Designing a minibinder against a bacterial resolvase domain protein

The target is a resolvase domain protein from bacteria, and the sequence used here may be just one domain of it: MENCKFVSYLRVSTVRQGTSGLGLEAQRAAVAVFLNGGDWILVQEVLEVESGKSNDRPALATALKLCRKHRATLVIAKLDRLARNVAFISNLMESGVEFVAVDMPQANRFVVHILAAVAEQEAEAT

The site is mostly helical, with a few loop residues, and mixes hydrophobic side chains with charged and polar ones. The binder has 71 residues in three helices, and starts as: SEYERFAMMFLRLARRAGKEALELFLEILEQLLAKARERDPNGDDPEERDFIRIHEHLIRETRRAIREFDQ

All structures and binding effects here are computed, so experiments could turn out differently. Each design is compared with the parent, the best design so far, and its edits are carried forward only if it improves on that parent.

What does His55Trp do on the binder's third helix? This design is predicted to bind far better, and it becomes the parent. His55 has no steady contact with the target, whereas the tryptophan lies against the target's Arg84. A broad indole ring suits the flat, charged end of an arginine, which probably outweighs the loss of contact between the binder's Glu2 and the target's Val86.

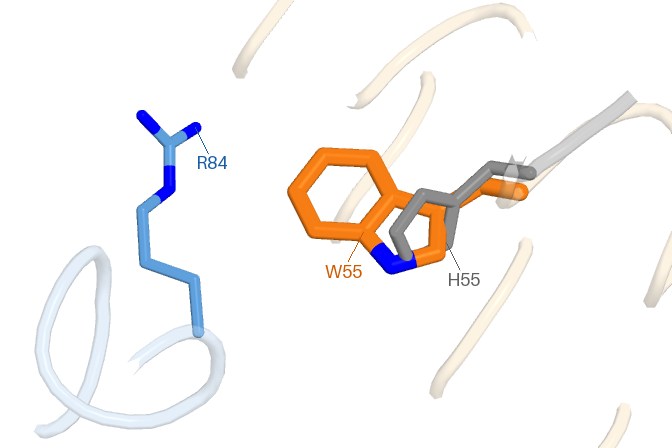
His55Trp beside the target's Arg84, with the old side chain in gray, the new one in orange and the target in blue. Throughout, dashed lines are the polar contacts of just the one model drawn; the text goes by what most predictions agree on, which may be fewer bonds.

How does Glu48Arg fare on the same helix? It is expected to hurt badly. Glu48 forms salt bridges with the target's Arg81 and Arg84, and with arginine in its place the binder cannot be placed reliably. The likely cause is that attraction has turned into repulsion.

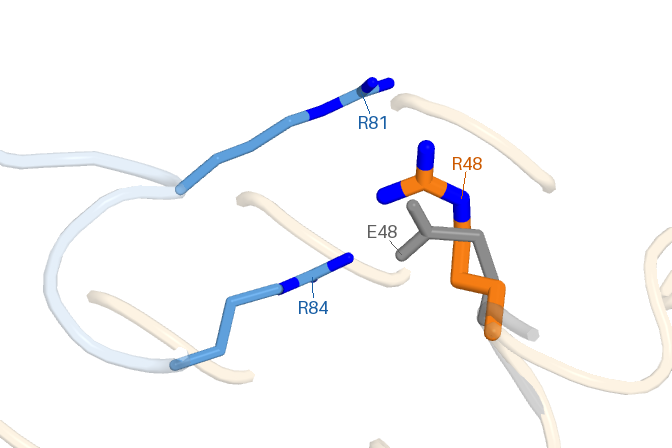
Glu48Arg laid onto the parent's pose, with the target's Arg81 and Arg84.

What about Phe51Trp, a turn further along? Predicted binding stays about the same. Either ring rests on the target's Arg84. The binder's Leu32 gains contact with the target's Asp80, while its Glu48 loses the salt bridge to Arg81, with no clear net effect.

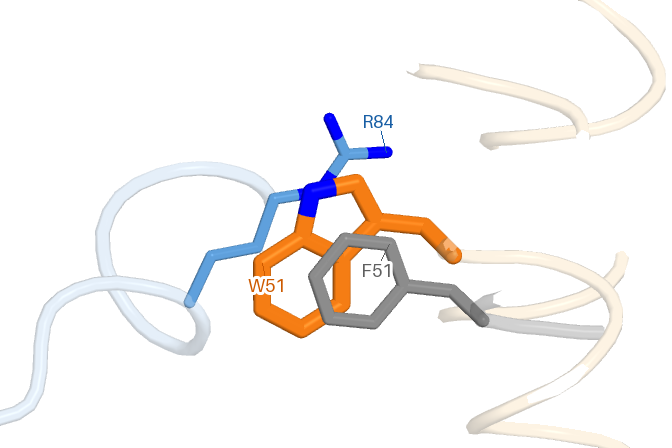
Phe51Trp with the target's Arg84.

What happens with Glu48Tyr? The design is predicted to bind far worse, and its position on the target becomes uncertain. Tyrosine can stack against arginine, but it lacks the charge to replace the salt bridges with the target's Arg81 and Arg84, which may explain the loss.

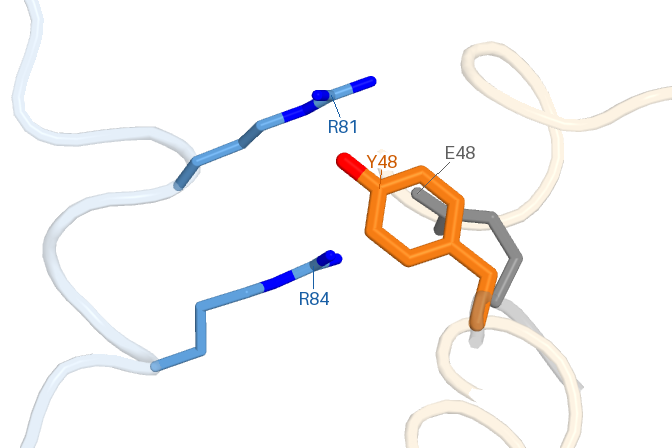
Glu48Tyr laid onto the parent's pose, beside the target's Arg81 and Arg84.

On the binder's second helix, what does Phe25Trp do? It is expected to make little difference. Tryptophan meets the target's Phe110 just as phenylalanine does, so the larger ring seems to fit without adding anything.

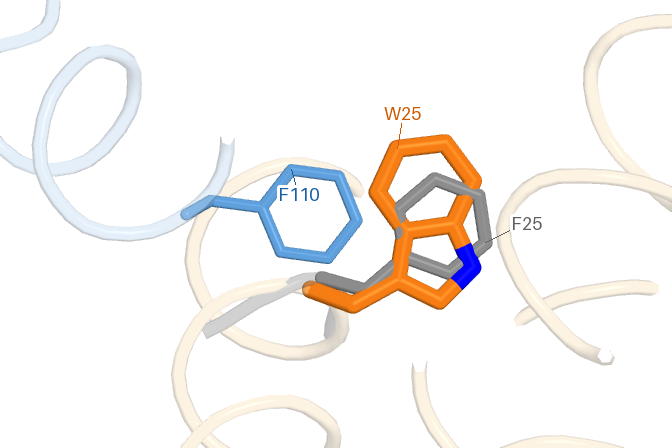
Phe25Trp with the target's Phe110.

And Phe25Ile at the same spot? This edit is expected to hurt a great deal. The parent's ring sits against the target's Phe110, but with isoleucine no dependable binding arrangement emerges. Being hydrophobic is apparently not enough, perhaps because a short, branched side chain lacks a ring's reach and flat face.

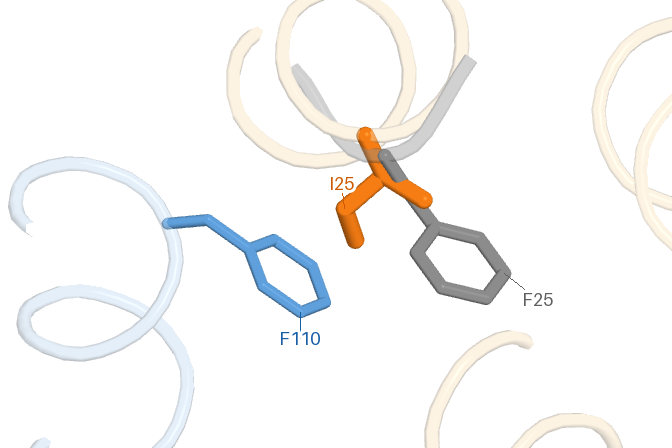
Phe25Ile overlaid on the parent's pose, with the target's Phe110.

How does Glu27Tyr fare, also on the second helix? The design is predicted to bind about as well as the parent. Glu27 only grazes the target's Gln106, while tyrosine lies against both Met104 and Gln106. However, the binder's Ile28 loses touch with Gln106, and its Gln31 loses hydrogen bonds to Gln106 and the target's Asp103 backbone. The gains and losses may cancel.

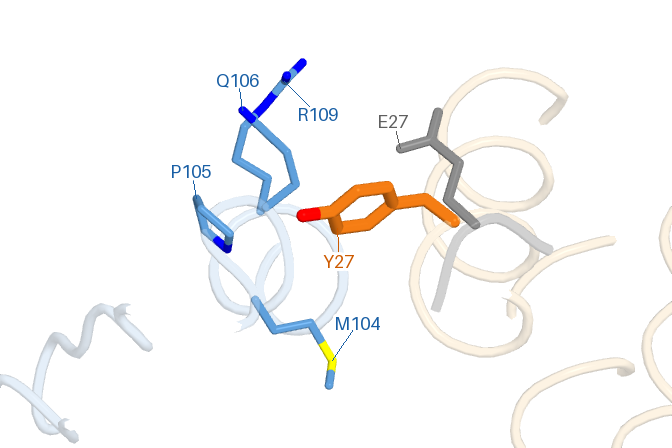
Glu27Tyr with the target's Met104, Pro105, Gln106 and Arg109.

What does Glu48Gln do? It is predicted to bind far worse, with no trustworthy placement on the target. Glutamine is nearly the same shape as glutamate but cannot form salt bridges with the target's Arg81 and Arg84. Together with the arginine and tyrosine results, this points to negative charge as what the position needs.

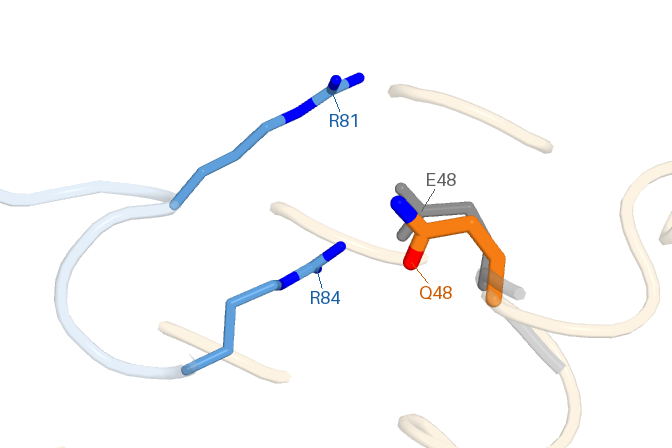
Glu48Gln overlaid on the parent's pose, with the target's Arg81 and Arg84.

What comes of Gln31Met on the second helix? It is expected neither to help nor to hurt much. Methionine keeps the contact with the target's Met104 but gives up the hydrogen bonds to Gln106 and the Asp103 backbone, and the binder's Glu48 loses its bridge to Arg81. Hydrophobic contact between the methionines may compensate.

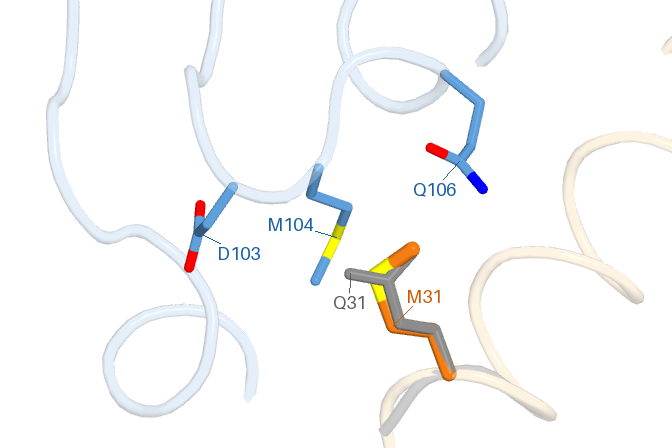
Gln31Met with the target's Asp103, Met104 and Gln106.

What do Leu13Tyr and Ala14Trp do together on the first helix? The pair is expected to hurt severely. In the parent, Leu13 touches the target's Ile114 and Val118, and Ala14 touches its Phe110. With both enlarged, the binder has no convincing position. Crowding against the target helix is plausible, though neither edit can be blamed alone.

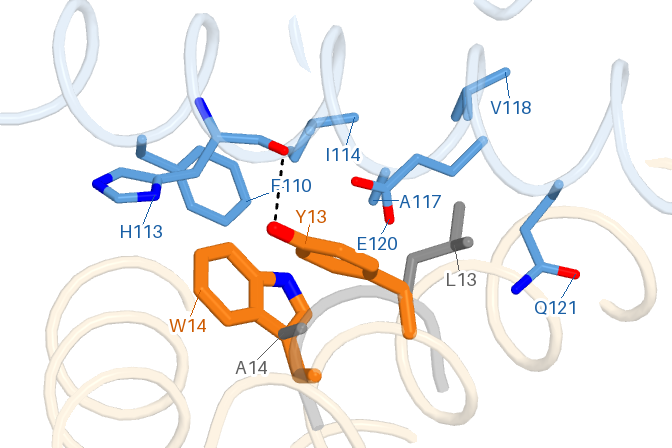
Leu13Tyr and Ala14Trp with target residues including Phe110, Ile114 and Val118.

Back on the second helix, how does Ile28Val fare? This design is predicted to bind worse. Isoleucine spans the target's Met104, Gln106, Ala107 and Phe110, while valine, one carbon smaller, reaches only Gln106. A new hydrogen bond from the binder's Lys35 to the target's Asp103 backbone does not seem to repay the lost packing.

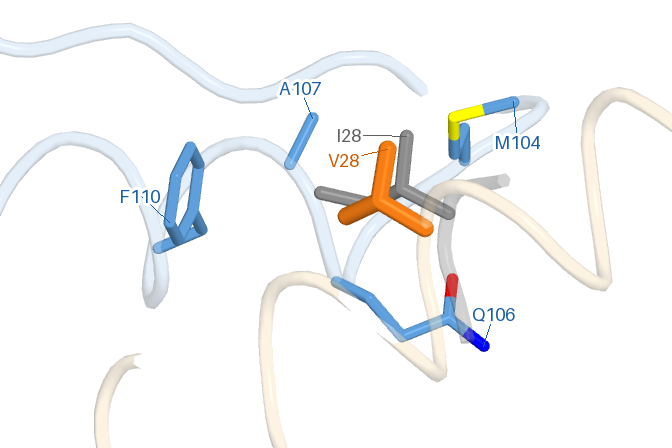
Ile28Val with the target's Met104, Gln106, Ala107 and Phe110.

And Ile28Phe? It is predicted to bind far worse. The ring touches the target's Met104 and Ala107 but not Gln106 or Phe110. The binder's Lys35 gains contact with Met104, while its Gln31 loses the hydrogen bond to the target's Asp103 backbone. Since smaller and larger side chains both do worse, this spot appears to select for shape.

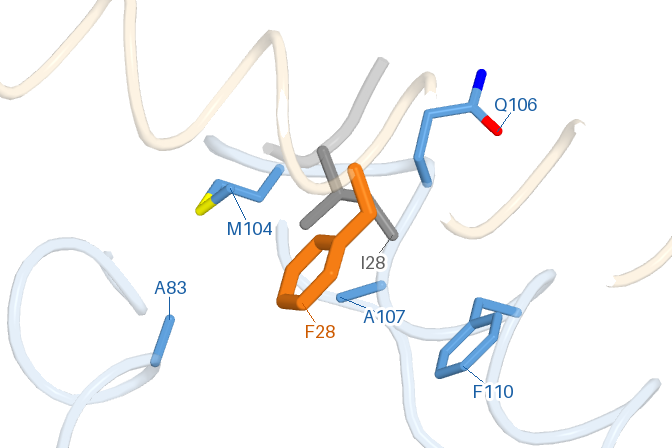
Ile28Phe with the target's Ala83, Met104, Gln106, Ala107 and Phe110.

What happens when Ala7Leu on the first helix is combined with Arg39Tyr on the second? The design is predicted to bind better, and both edits pass into the new parent. Position 7 has no steady target contact before or after. Arg39 forms a salt bridge with the target's Asp80, but also touches Arg81 and sits near the like charges of Arg81 and Arg84. Tyrosine makes no lasting contact, and the binder's Leu32 now reaches Asp80. Relief of repulsion could explain the gain, as could better packing within the binder from Leu7, but the effects cannot be separated.

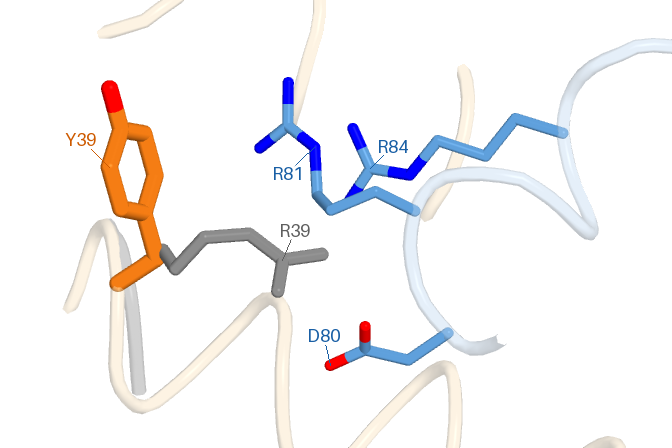
Arg39Tyr with the target's Asp80, Arg81 and Arg84.

What does Phe25Tyr do in this parent? Predicted binding is essentially unchanged. Tyrosine keeps the contact with the target's Phe110, which supports the idea that an aromatic ring matters here more than which ring it is.

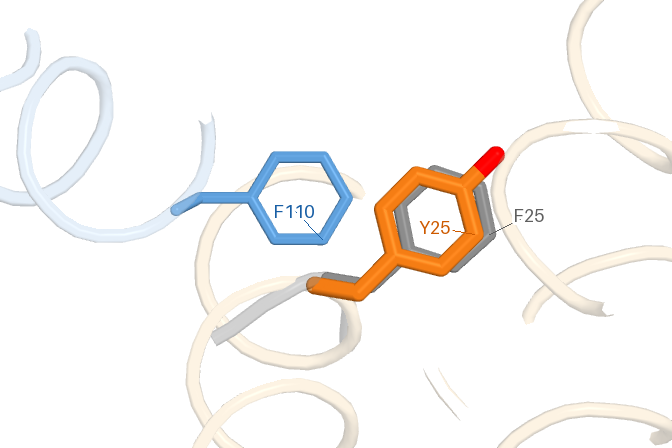
Phe25Tyr with the target's Phe110.

How about Asp50Glu on the third helix? It is expected to have little effect. Neither side chain has a steady target contact and the charge is the same, so the interface probably does not feel the extra length.

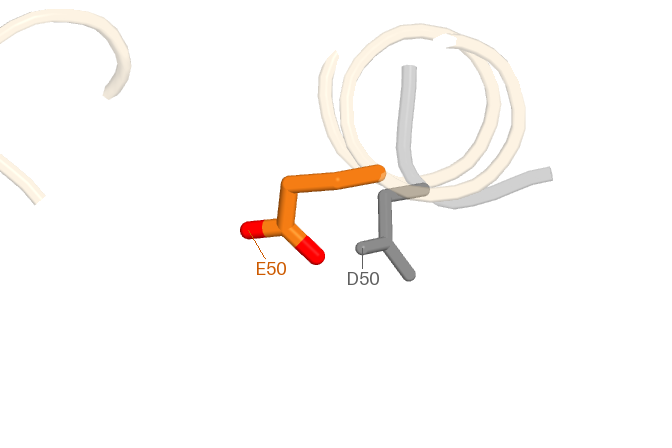
Asp50Glu, with no target residue near enough to be drawn.

What follows from Ala17Ile and Ala21Glu, on either side of the turn between the first two helices? Together they are expected to hurt greatly. Both alanines lie against the target's His113. Ile17 meets the target's Ile114 and Ala117 instead, while Glu21 keeps contact with His113 and adds a hydrogen bond to it. The binder's Ala14, Lys35 and Tyr39 gain contact with the target's Phe110, Asp80 and Arg81, respectively. However, its Tyr3 leaves the target's Val86, and its Arg16 loses both contact with Gln121 and a salt bridge to Glu124. One or both larger side chains may be shifting the binder out of a close fit.

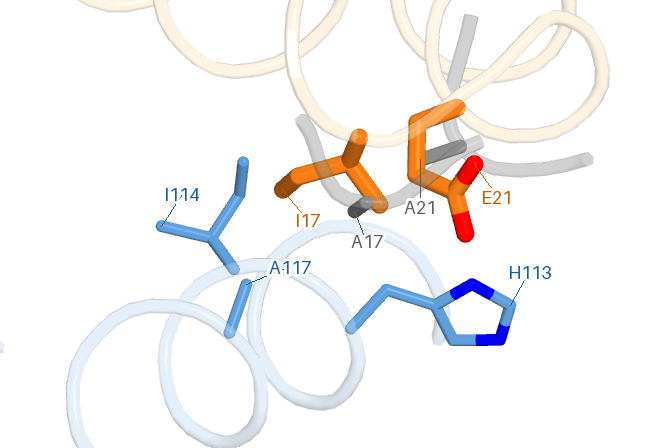
Ala17Ile and Ala21Glu with the target's His113, Ile114 and Ala117.

What does Phe10Leu do on the first helix? It is expected to help, and the edit is kept. Phenylalanine touches the target's Ile89, Met93, Phe110 and Ile114, whereas leucine touches only Phe110. The contacts do not explain the gain, although a smaller side chain might let its neighbours settle more comfortably.

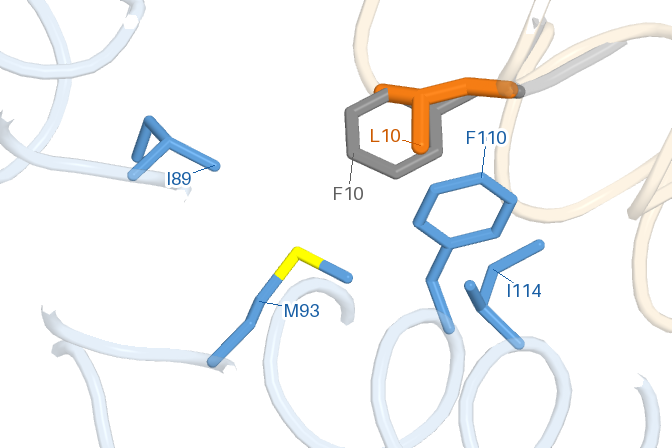
Phe10Leu with the target's Ile89, Met93, Phe110 and Ile114.

The best design overall carries Ala7Leu, Phe10Leu, Arg39Tyr and His55Trp, and is predicted to bind far better than the starting design. Its sequence is: SEYERFLMMLLRLARRAGKEALELFLEILEQLLAKAREYDPNGDDPEERDFIRIWEHLIRETRRAIREFDQ

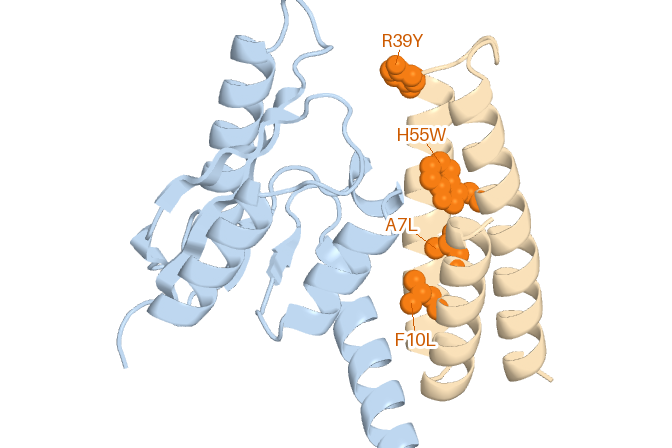
The whole final complex, with the target in pale blue, the binder in pale orange and the side chains that differ from the start as orange spheres.

Around the target's Arg81 and Arg84, the predictions favor negative charge and aromatic rings: glutamate at binder position 48, tryptophan at 55, and phenylalanine or tryptophan at 51. The salt bridge to Arg84 looks like the one to protect, since the bridge to Arg81 can disappear with little predicted cost. Tyrosine in place of arginine at binder position 39 is also favored, at least alongside leucine at 7.

Around the target's Phe110 and Met104, they favor hydrophobic side chains of a particular shape: an aromatic ring at binder position 25, isoleucine at 28, and leucine over phenylalanine at 10. Binder positions 27, 31 and 50 tolerate the alternatives tried. The predictions argue against neutralizing or reversing the charge at 48, removing the ring at 25, resizing 28, or enlarging the pairs at 13 and 14 or at 17 and 21, which face the target helix bearing His113 and Ile114.